# Side-chain substitutions in a minibinder against an IS200-like transposase domain

The target site, on a transposase IS200-like domain-containing protein from Bacteroidota, posed a mixed chemical problem. Its helices presented aromatic and aliphatic side chains interspersed with aspartates, while the adjoining strands carried lysines and an arginine. A binder therefore had to cover nonpolar surface while accommodating charges of both signs. Every structure and binding outcome described here was predicted by computation, not measured.

Target sequence: MKLQDGDLFHVYNRGNNSQKIFFERANYLYFLRKVGSELIPFADILCYCLMPNHFHFLLRPKNGVDEEYHPLSFAIGNLISSYSQAMNRRYHRSGSFFQQGTKAKLLTKDGYYAYTCFQYIHWNPVAARIVQELHQWPYSSYCDYAGLRNGKLPSKEWAFRLLDVTSDPAQFIEDSEGFRDWSFDLSRIY

Starting binder sequence: MIDLEFDPDDFKDREDFVKYLKKKLYEHYGVKSDDDLDDDTRQDFLMDMLYYVMLYGYMKKKREQ

Co-folded model of the target and the binder:
């Protein structure tokens, strides 16, 4: 995983054999707390979505000291390991919840590609048919941008600057709806 | 990621473009159908799909102005 400060990355992982990694609300919230403590020192999070069997982040690495060994890579590993250990204790099982090697994809094709990734991440729950509306999934950053929640985890100012995401919640909701037709195309693949 | 060049005026509508795009993505990822996508390539395929469908829509609006 080659991470550099200031670049934008789509970071994701999935449960082993596509099994669920989040079983109940408490699991999602615990994971998000670990994200806040482990990742925020080394990344700004532009958006996120936690799905029952996988997760997505749009990350901007920061506080790197060497391009070969960015501390965000270690922080992601710690997050995965500590969550797996906590869930193993809670549900009396062993082993890793996650597939080997969290994926990190650099989003440098153009600014529109990163904006598309931002929308893709938020639309995952609708495309997967878990909910019918974006605001109905509490485990994504959508509601923080839509003015329906004031969570501190997403770095909204970086999304406003780098992705031209509007700071007006009403306009954000309208802009997001422009991707609804695409979500139906995705549901056939998802 | 696939690098795809296209003229939006070559397509009757969005559905027509999506059919073309899927064929190009199948060729690029070396699969015959959606069912052949593994977890590693599925995310890339979906991101490519979204990017080009939205780009098509943007280019169509620009041509109408």
């Amino acid at each position: 995983m080659k991470l550099q400060d200031g670049d934008l990355f789509h970071v994701y992982n999935r449960g082993n054999n596509s099994q669920k990694i989040f079983f109940e609300r408490a699991n999602y919230l615990y994971f998000l707390r670990k994200v806040g403590s482990e990742l925020i020192p080394f990344a700004d999070i532009l958006c996120y979505c936690l799905m029952p069997n996988h997760f997505h982040f749009l990350l901007r690495p920061k506080n790197g000291v060497d391009e070969e060994y960015h501390p965000l890579s270690f922080a992601i590993g710690n997050l995965i390991s500590s969550y797996s250990q906590a869930m193993n204790r809670r549900y009396h099982r062993s082993g890793s919840f996650f597939q080997q090697g969290t994926k990190a994809k650099l989003l440098t094709k153009d600014g529109y590609y990163a904006y598309t990734c931002f929308q893709y991440i938020h639309w995952n729950p609708v495309a997967a048919r878990i909910v019918q509306e974006l605001h109905q999934w509490p485990y994504s950053s959508y509601c923080d941008y839509a003015g329906l929640r004031n969570g501190k985890l997403p770095s909204k100012e970086w999304a406003f600057r780098l992705l031209d995401v509007t700071s007006d919640p009403a306009q954000f909701i309208e802009d997001s709806e422009g991707f609804r037709d695409w979500s139906f195309d995705l549901s056939r693949i998802y | 990621m696939i690098d795809l060049e296209f003229d939006p005026d070559d397509f009757k509508d969005r559905e027509d473009f999506v059919k073309y795009l899927k064929k190009k993505l199948y060729e690029h990822y070396g699969v015959k159908s959606d069912d052949d996508l593994d977890d590693d390539t599925r995310q890339d395929f979906l991101m490519d799909m979204l990017y080009y469908v939205m780009l098509y829509g943007y280019m169509k609006k620009k041509r109408e102005q």

The 65-residue binder met the target mainly through its second helix. Each mutant was made from, and compared with, the best design so far, called the working design.

1. With M47L and L55M, both in the second helix, predicted affinity rose. L47 kept the methionine's contacts with target Y113, C117 and Y120 and added T116, while M55 settled against target Y112, which leucine had only grazed. Binder D48 also gained a hydrogen bond to target Y113. Either substitution could have improved the fit, and both were kept.

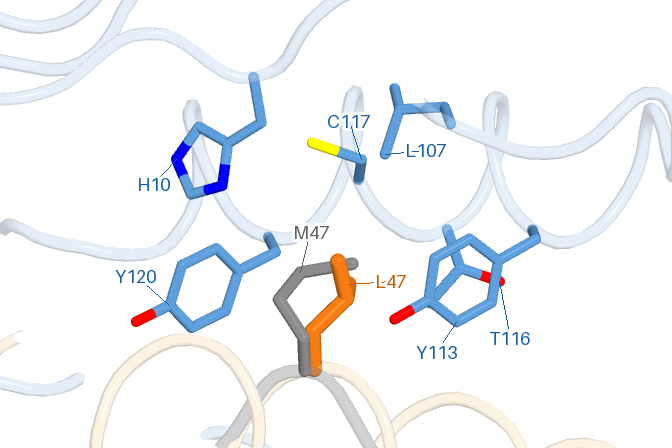
M47L is shown near target Y113, T116, C117 and Y120, with the old side chain gray, the new one orange and target residues blue. These views use one predicted model apiece and draw its polar contacts as dashes; the text goes by what most predictions agree on, which may be fewer bonds.

2. The mutant combining D40E, F45Q and L46V was predicted to bind more weakly. E40 lost the aspartate's salt bridge to target K103 and its backbone hydrogen bond to Y12. The binder shifted, with Q45 and V46 meeting target Y190 instead of I189, and V46 also losing L186. Valine may have been too small for this nonpolar patch.

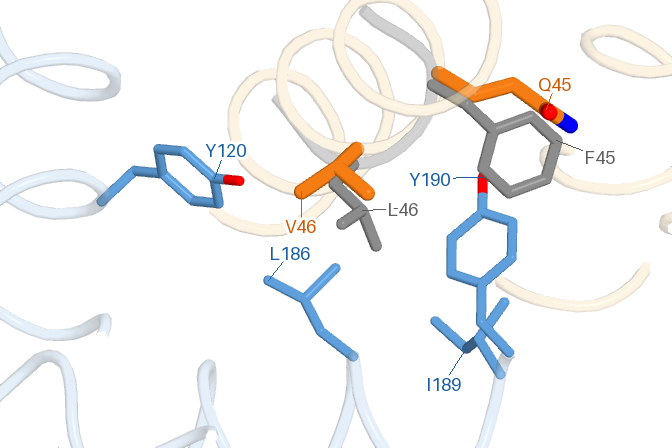
L46V and F45Q are shown with target Y120, L186, I189 and Y190.

3. F45Y with Y51D was expected to reduce affinity sharply. Binder F45 had rested on target I189, and Y51 had lain against target Y112 and Y113 while hydrogen-bonding to D110. The mutant could not be placed reliably, so its contacts were unknown. Exchanging an aromatic ring for a negative charge beside target D110 was a plausible cause.

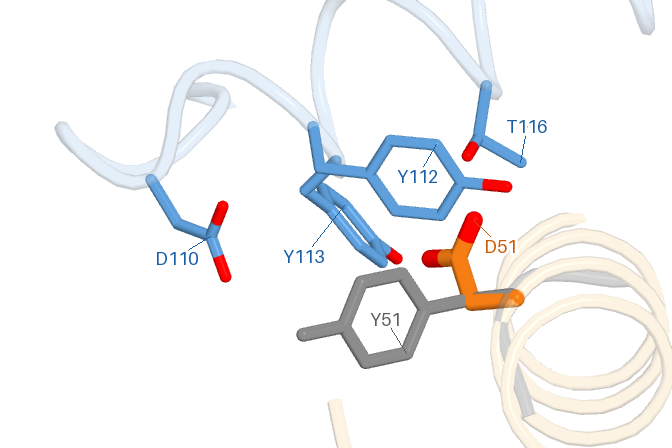
Y51D is overlaid on the earlier pose beside target D110, Y112, Y113 and T116.

4. After M49I and M54I, the modelled interface deteriorated. Binder position 49 lost a marginal contact with target W182, while I54 touched target Y112 and F179 as methionine had. These small contact changes did not explain the result.

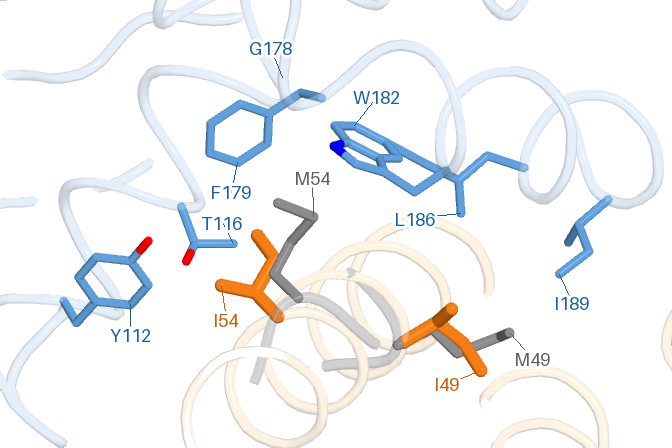
M54I and M49I are shown with target Y112, F179, W182 and I189.

5. Predicted affinity fell with K22D, in the first helix, and R42Y, in the second. D22 formed a salt bridge with target R188, whereas lysine had merely brushed I189, and Y42 kept the arginine's contact with target I189. The mutant gained contacts overall, leaving the decline unexplained.

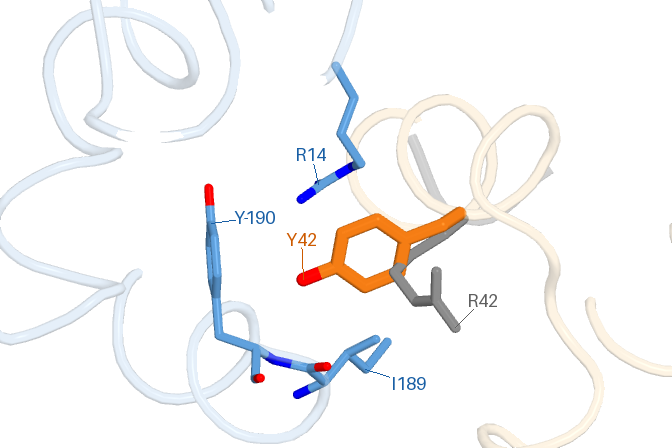
R42Y is shown with target R14, I189 and Y190.

6. The L46F and D48N mutant was predicted to bind more weakly. F46 stayed on target L186 and I189 but exchanged Y120 for D185, suggesting that the ring fitted poorly in the leucine's place. N48 lost the hydrogen bond to target Y113, and binder D39 lost another to target Q99.

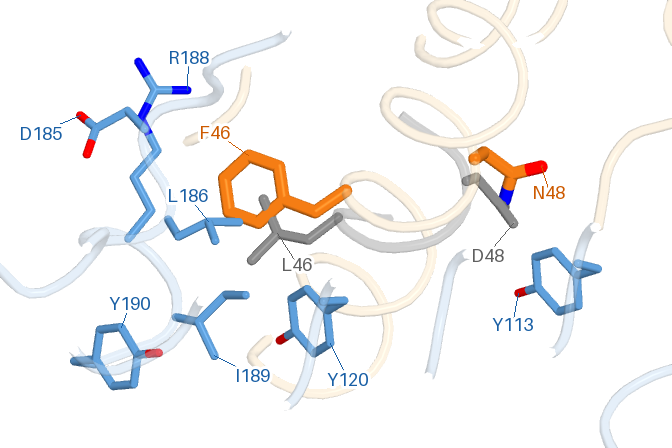
L46F and D48N are shown with target Y113, Y120, D185, L186 and I189.

7. With I2L and F45Y the modelled interface improved, and both entered the working design. Binder position 2, in a loop, made no lasting target contact before or after, and Y45 rested on target I189 as phenylalanine had. The contacts offered no clear reason, but tolerance of Y45 pointed to Y51D as the liability in mutant 3.

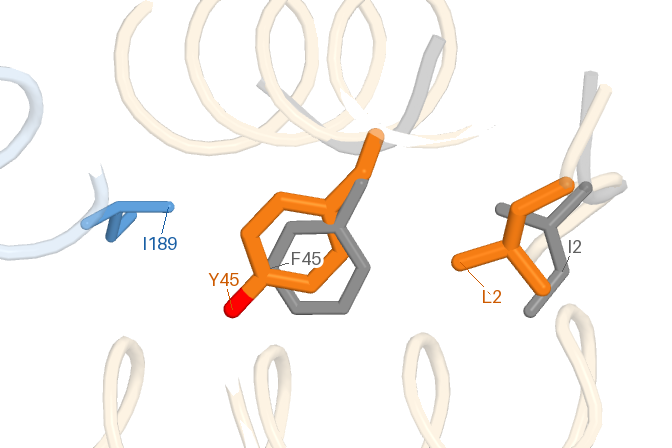
F45Y and I2L are shown with target I189.

8. L50W alone was expected to enhance affinity and was carried forward. Leucine had contacted target T116, Y120, F179 and W182. Tryptophan gave up T116 but additionally reached target Q119, W123, S183 and L186, so its broad ring probably filled this aromatic-rich region more completely.

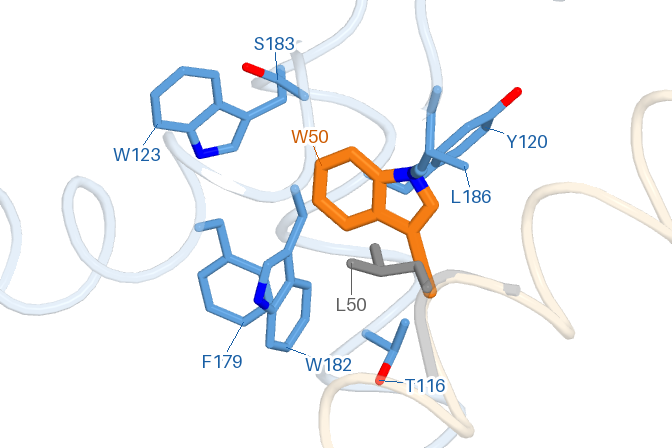
L50W is shown with target Y120, W123, F179, W182 and L186.

9. Predicted affinity fell steeply with D44L and M55V. L44 still touched target K105 but could not form the aspartate's salt bridge, and the shorter V55 no longer reached target Y112. Binder D40 also lost its salt bridge to K105. The polar and nonpolar losses could not be separated.

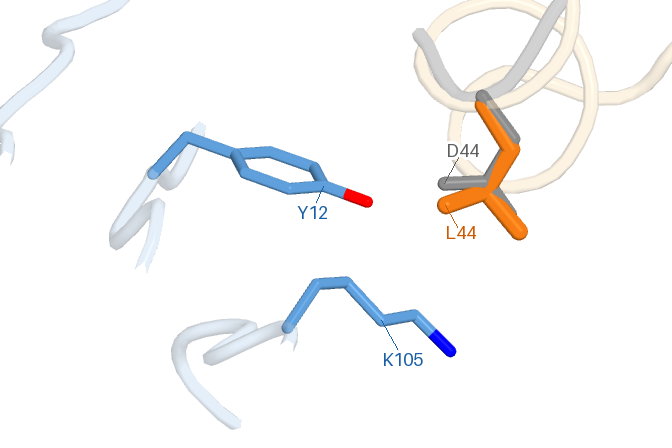
D44L is shown with target Y12 and K105.

10. The Q43E, W50L and V53K mutant was predicted to bind more tightly and became the working design. E43 retained the glutamine's contact with target Y12 and hydrogen bond to Y120, and added a salt bridge to target R14. L50 gave up much of the tryptophan's reach, while K53 lay against target W182 as valine had. The new charge pair may have outweighed the lost packing, although it was not tested alone.

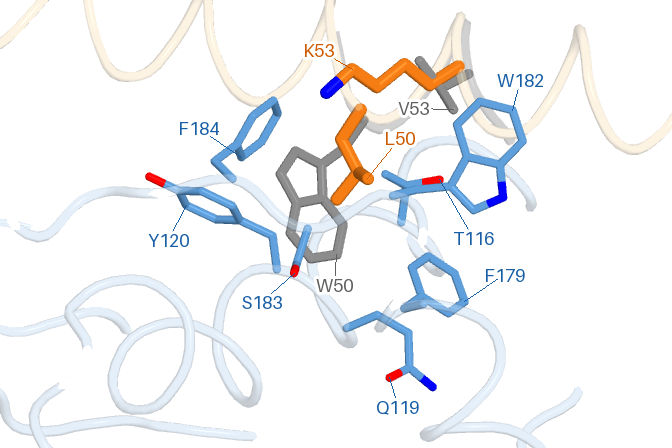
W50L and V53K are shown with target T116, Y120, F179, W182 and F184.

11. Binder substitutions R14A and D44M left predicted affinity about the same and were not adopted. A14, in the first helix, lost the arginine's contact with target W182 and its hydrogen bond to the D181 backbone. M44 replaced the salt bridge to target K105 with simple packing. Neither original side chain seemed essential, though gains elsewhere, including a salt bridge from binder D3 to target K109, may have compensated.

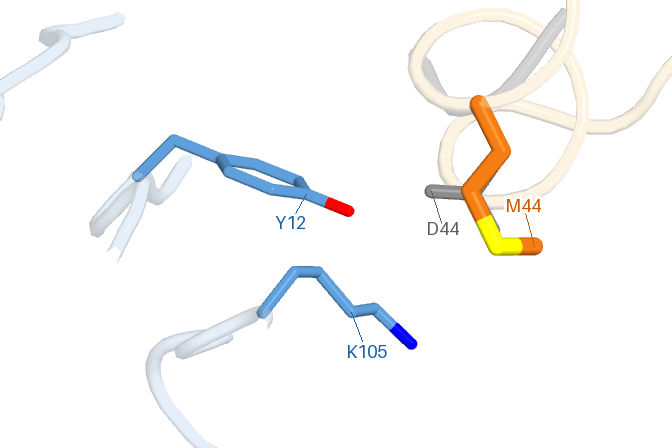
D44M is shown with target Y12 and K105.

12. With L46I and K53W, predicted affinity was essentially unchanged, and the working design stood. I46 kept target Y120 and L186 and traded F184 for W182 and I189. W53 added target F179 to the lysine's contact with W182. The extra nonpolar contact brought no evident benefit.

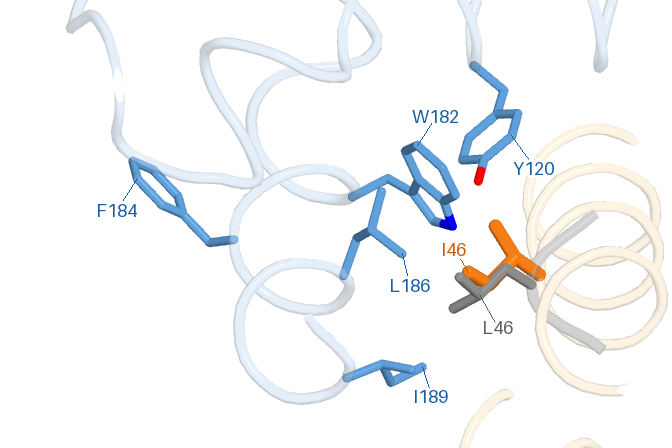
L46I is shown with target Y120, W182, F184, L186 and I189.

13. When the binder received R14P and E43R, the modelled interface deteriorated. P14 lost contact with target D181 and W182. R43 placed a positive charge near target R14, where glutamate had formed a salt bridge, and lost the hydrogen bond to target Y120. The binder shifted, plausibly in part through charge repulsion.

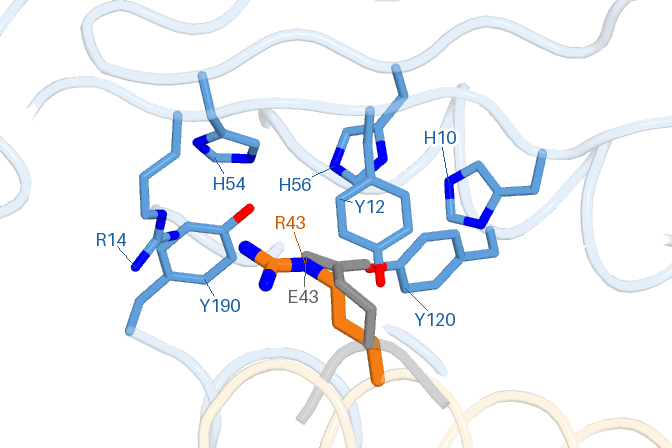
E43R is shown with target Y12, R14, Y120 and Y190.

14. The E43W, L47V and G57W mutant was predicted to bind far more weakly. W43 lay against target R14, H54, I189 and Y190 without the glutamate's salt bridge or hydrogen bond. V47 lost target C117, and W57 pressed on target G178, F179 and W182, where glycine had scarcely touched. The binder moved and its D39 lost polar bonds to target R14 and Q99, suggesting that the added bulk displaced the helix.

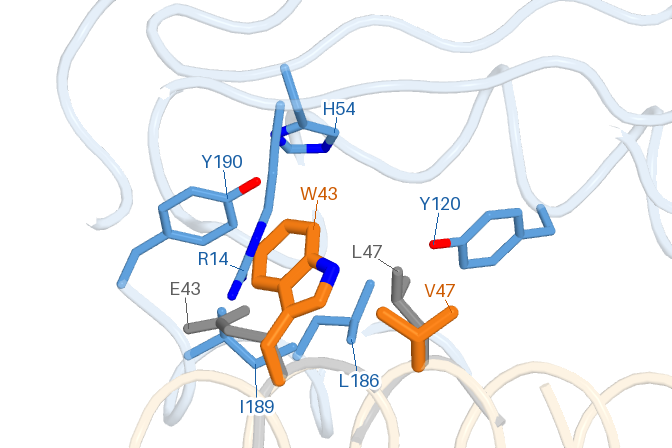
E43W and L47V are shown near target R14, H54, Y120 and I189, with the old binder overlaid on the new pose.

15. Predicted affinity fell with L50P alone. Proline kept target T116 and W182 but lost Y120, F179 and F184. Its short reach probably mattered, and its lack of a backbone amide hydrogen may also have strained the second helix.

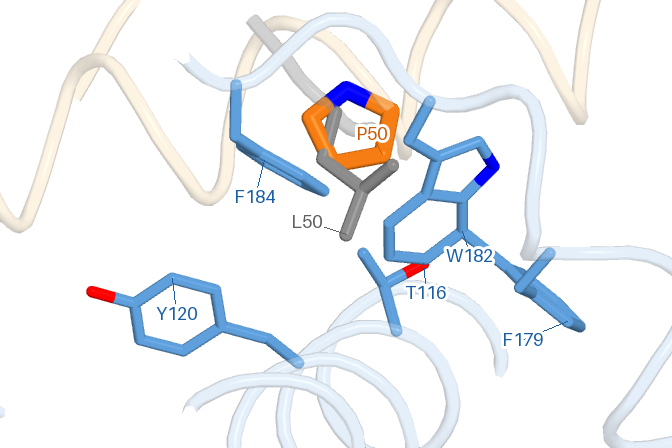
L50P is shown with target T116, Y120, F179, W182 and F184.

16. E43R with M54S was expected to reduce affinity greatly. R43 again faced target R14 and lost the glutamate's polar bonds. S54 still touched target Y112 and hydrogen-bonded to W182, but gave up the methionine's packing on F179 and W182. Repulsion at one end of the interface probably compounded poorer nonpolar coverage at the other.

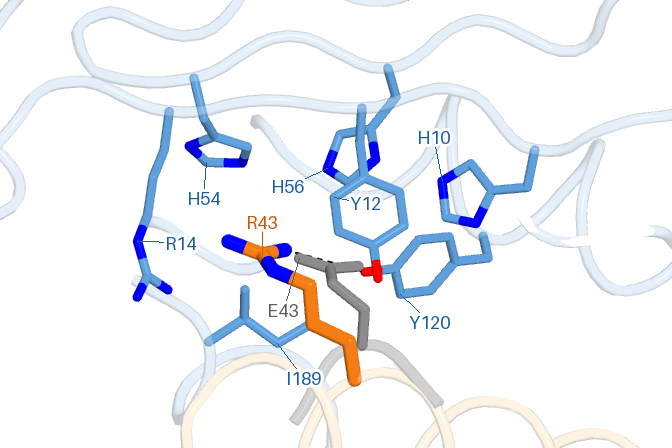
E43R is shown with target Y12, R14, Y120 and I189.

17. With L46I and L47M, the modelled interface improved, and both were retained. I46 kept target Y120 and L186 and exchanged F184 for I189 and Y190. M47 kept target C117 and exchanged Y120 for Y113 and T116. Binder E43 lost its salt bridge but hydrogen-bonded to target Y190, and binder K53 paired with target D181. Because L46I had brought no gain alongside K53W, its value may have depended on its neighbours.

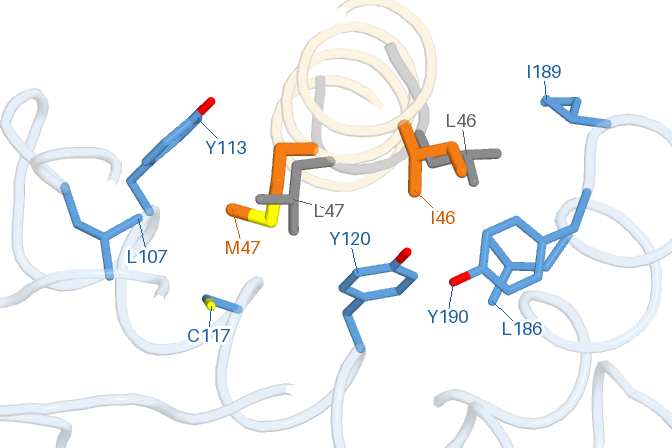
L47M and L46I are shown with target Y113, C117, Y120, I189 and Y190.

18. The single reversion I46L was predicted to bind more weakly. Leucine kept target Y120, L186 and I189 but lost Y190. Binder E43 regained its salt bridge to target R14 while losing its hydrogen bond to Y190, and binder K53 parted from target D181. This isolated a benefit of isoleucine beside M47, perhaps because its branching better accommodated target Y190.

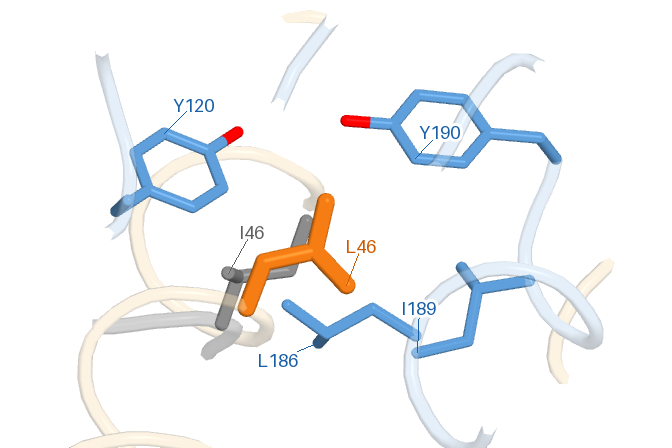
I46L is shown with target Y120, L186, I189 and Y190.

Mutant 17 was the best design overall, with a confidently modelled interface and a predicted affinity far above that of the start. Its net substitutions were I2L, Q43E, F45Y, L46I, V53K and L55M.

Final binder sequence: MLDLEFDPDDFKDREDFVKYLKKKLYEHYGVKSDDDLDDDTREDYIMDMLYYKMMYGYMKKKREQ

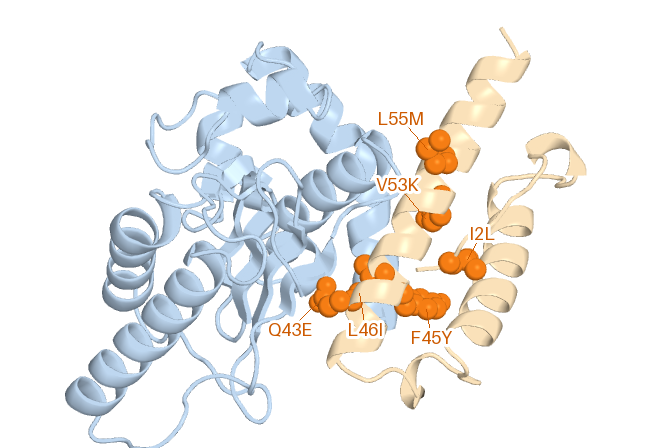
The final complex is shown with the target pale blue, the binder pale orange and side chains that differ from the start as orange spheres.

Overall, the predictions favored a helix with a nonpolar face over the target's aromatic residues. Binder position 46 suited a medium aliphatic side chain against target Y120, L186, I189 and Y190, preferably isoleucine when 47 was methionine. Leucine and methionine at 47 each appeared in improved mutants. Position 50 called for hydrophobic bulk near target Y120 and W182: tryptophan surpassed leucine in isolation, although the best design carried leucine. Binder Y51, M54 and M55 covered target Y112, with Y51 also hydrogen-bonding to D110.

Around that face, the predictions favored complementary charge. Binder D39, D40 and E43 lay toward the target's basic strands, and K53 faced target D181 and D185, while binder D44 appeared replaceable by methionine. The changes to avoid were proline at 50 and, on the less certain evidence of combined substitutions, arginine or tryptophan at 43, valine or phenylalanine at 46, aspartate at 51, and shorter side chains at 54 or 55.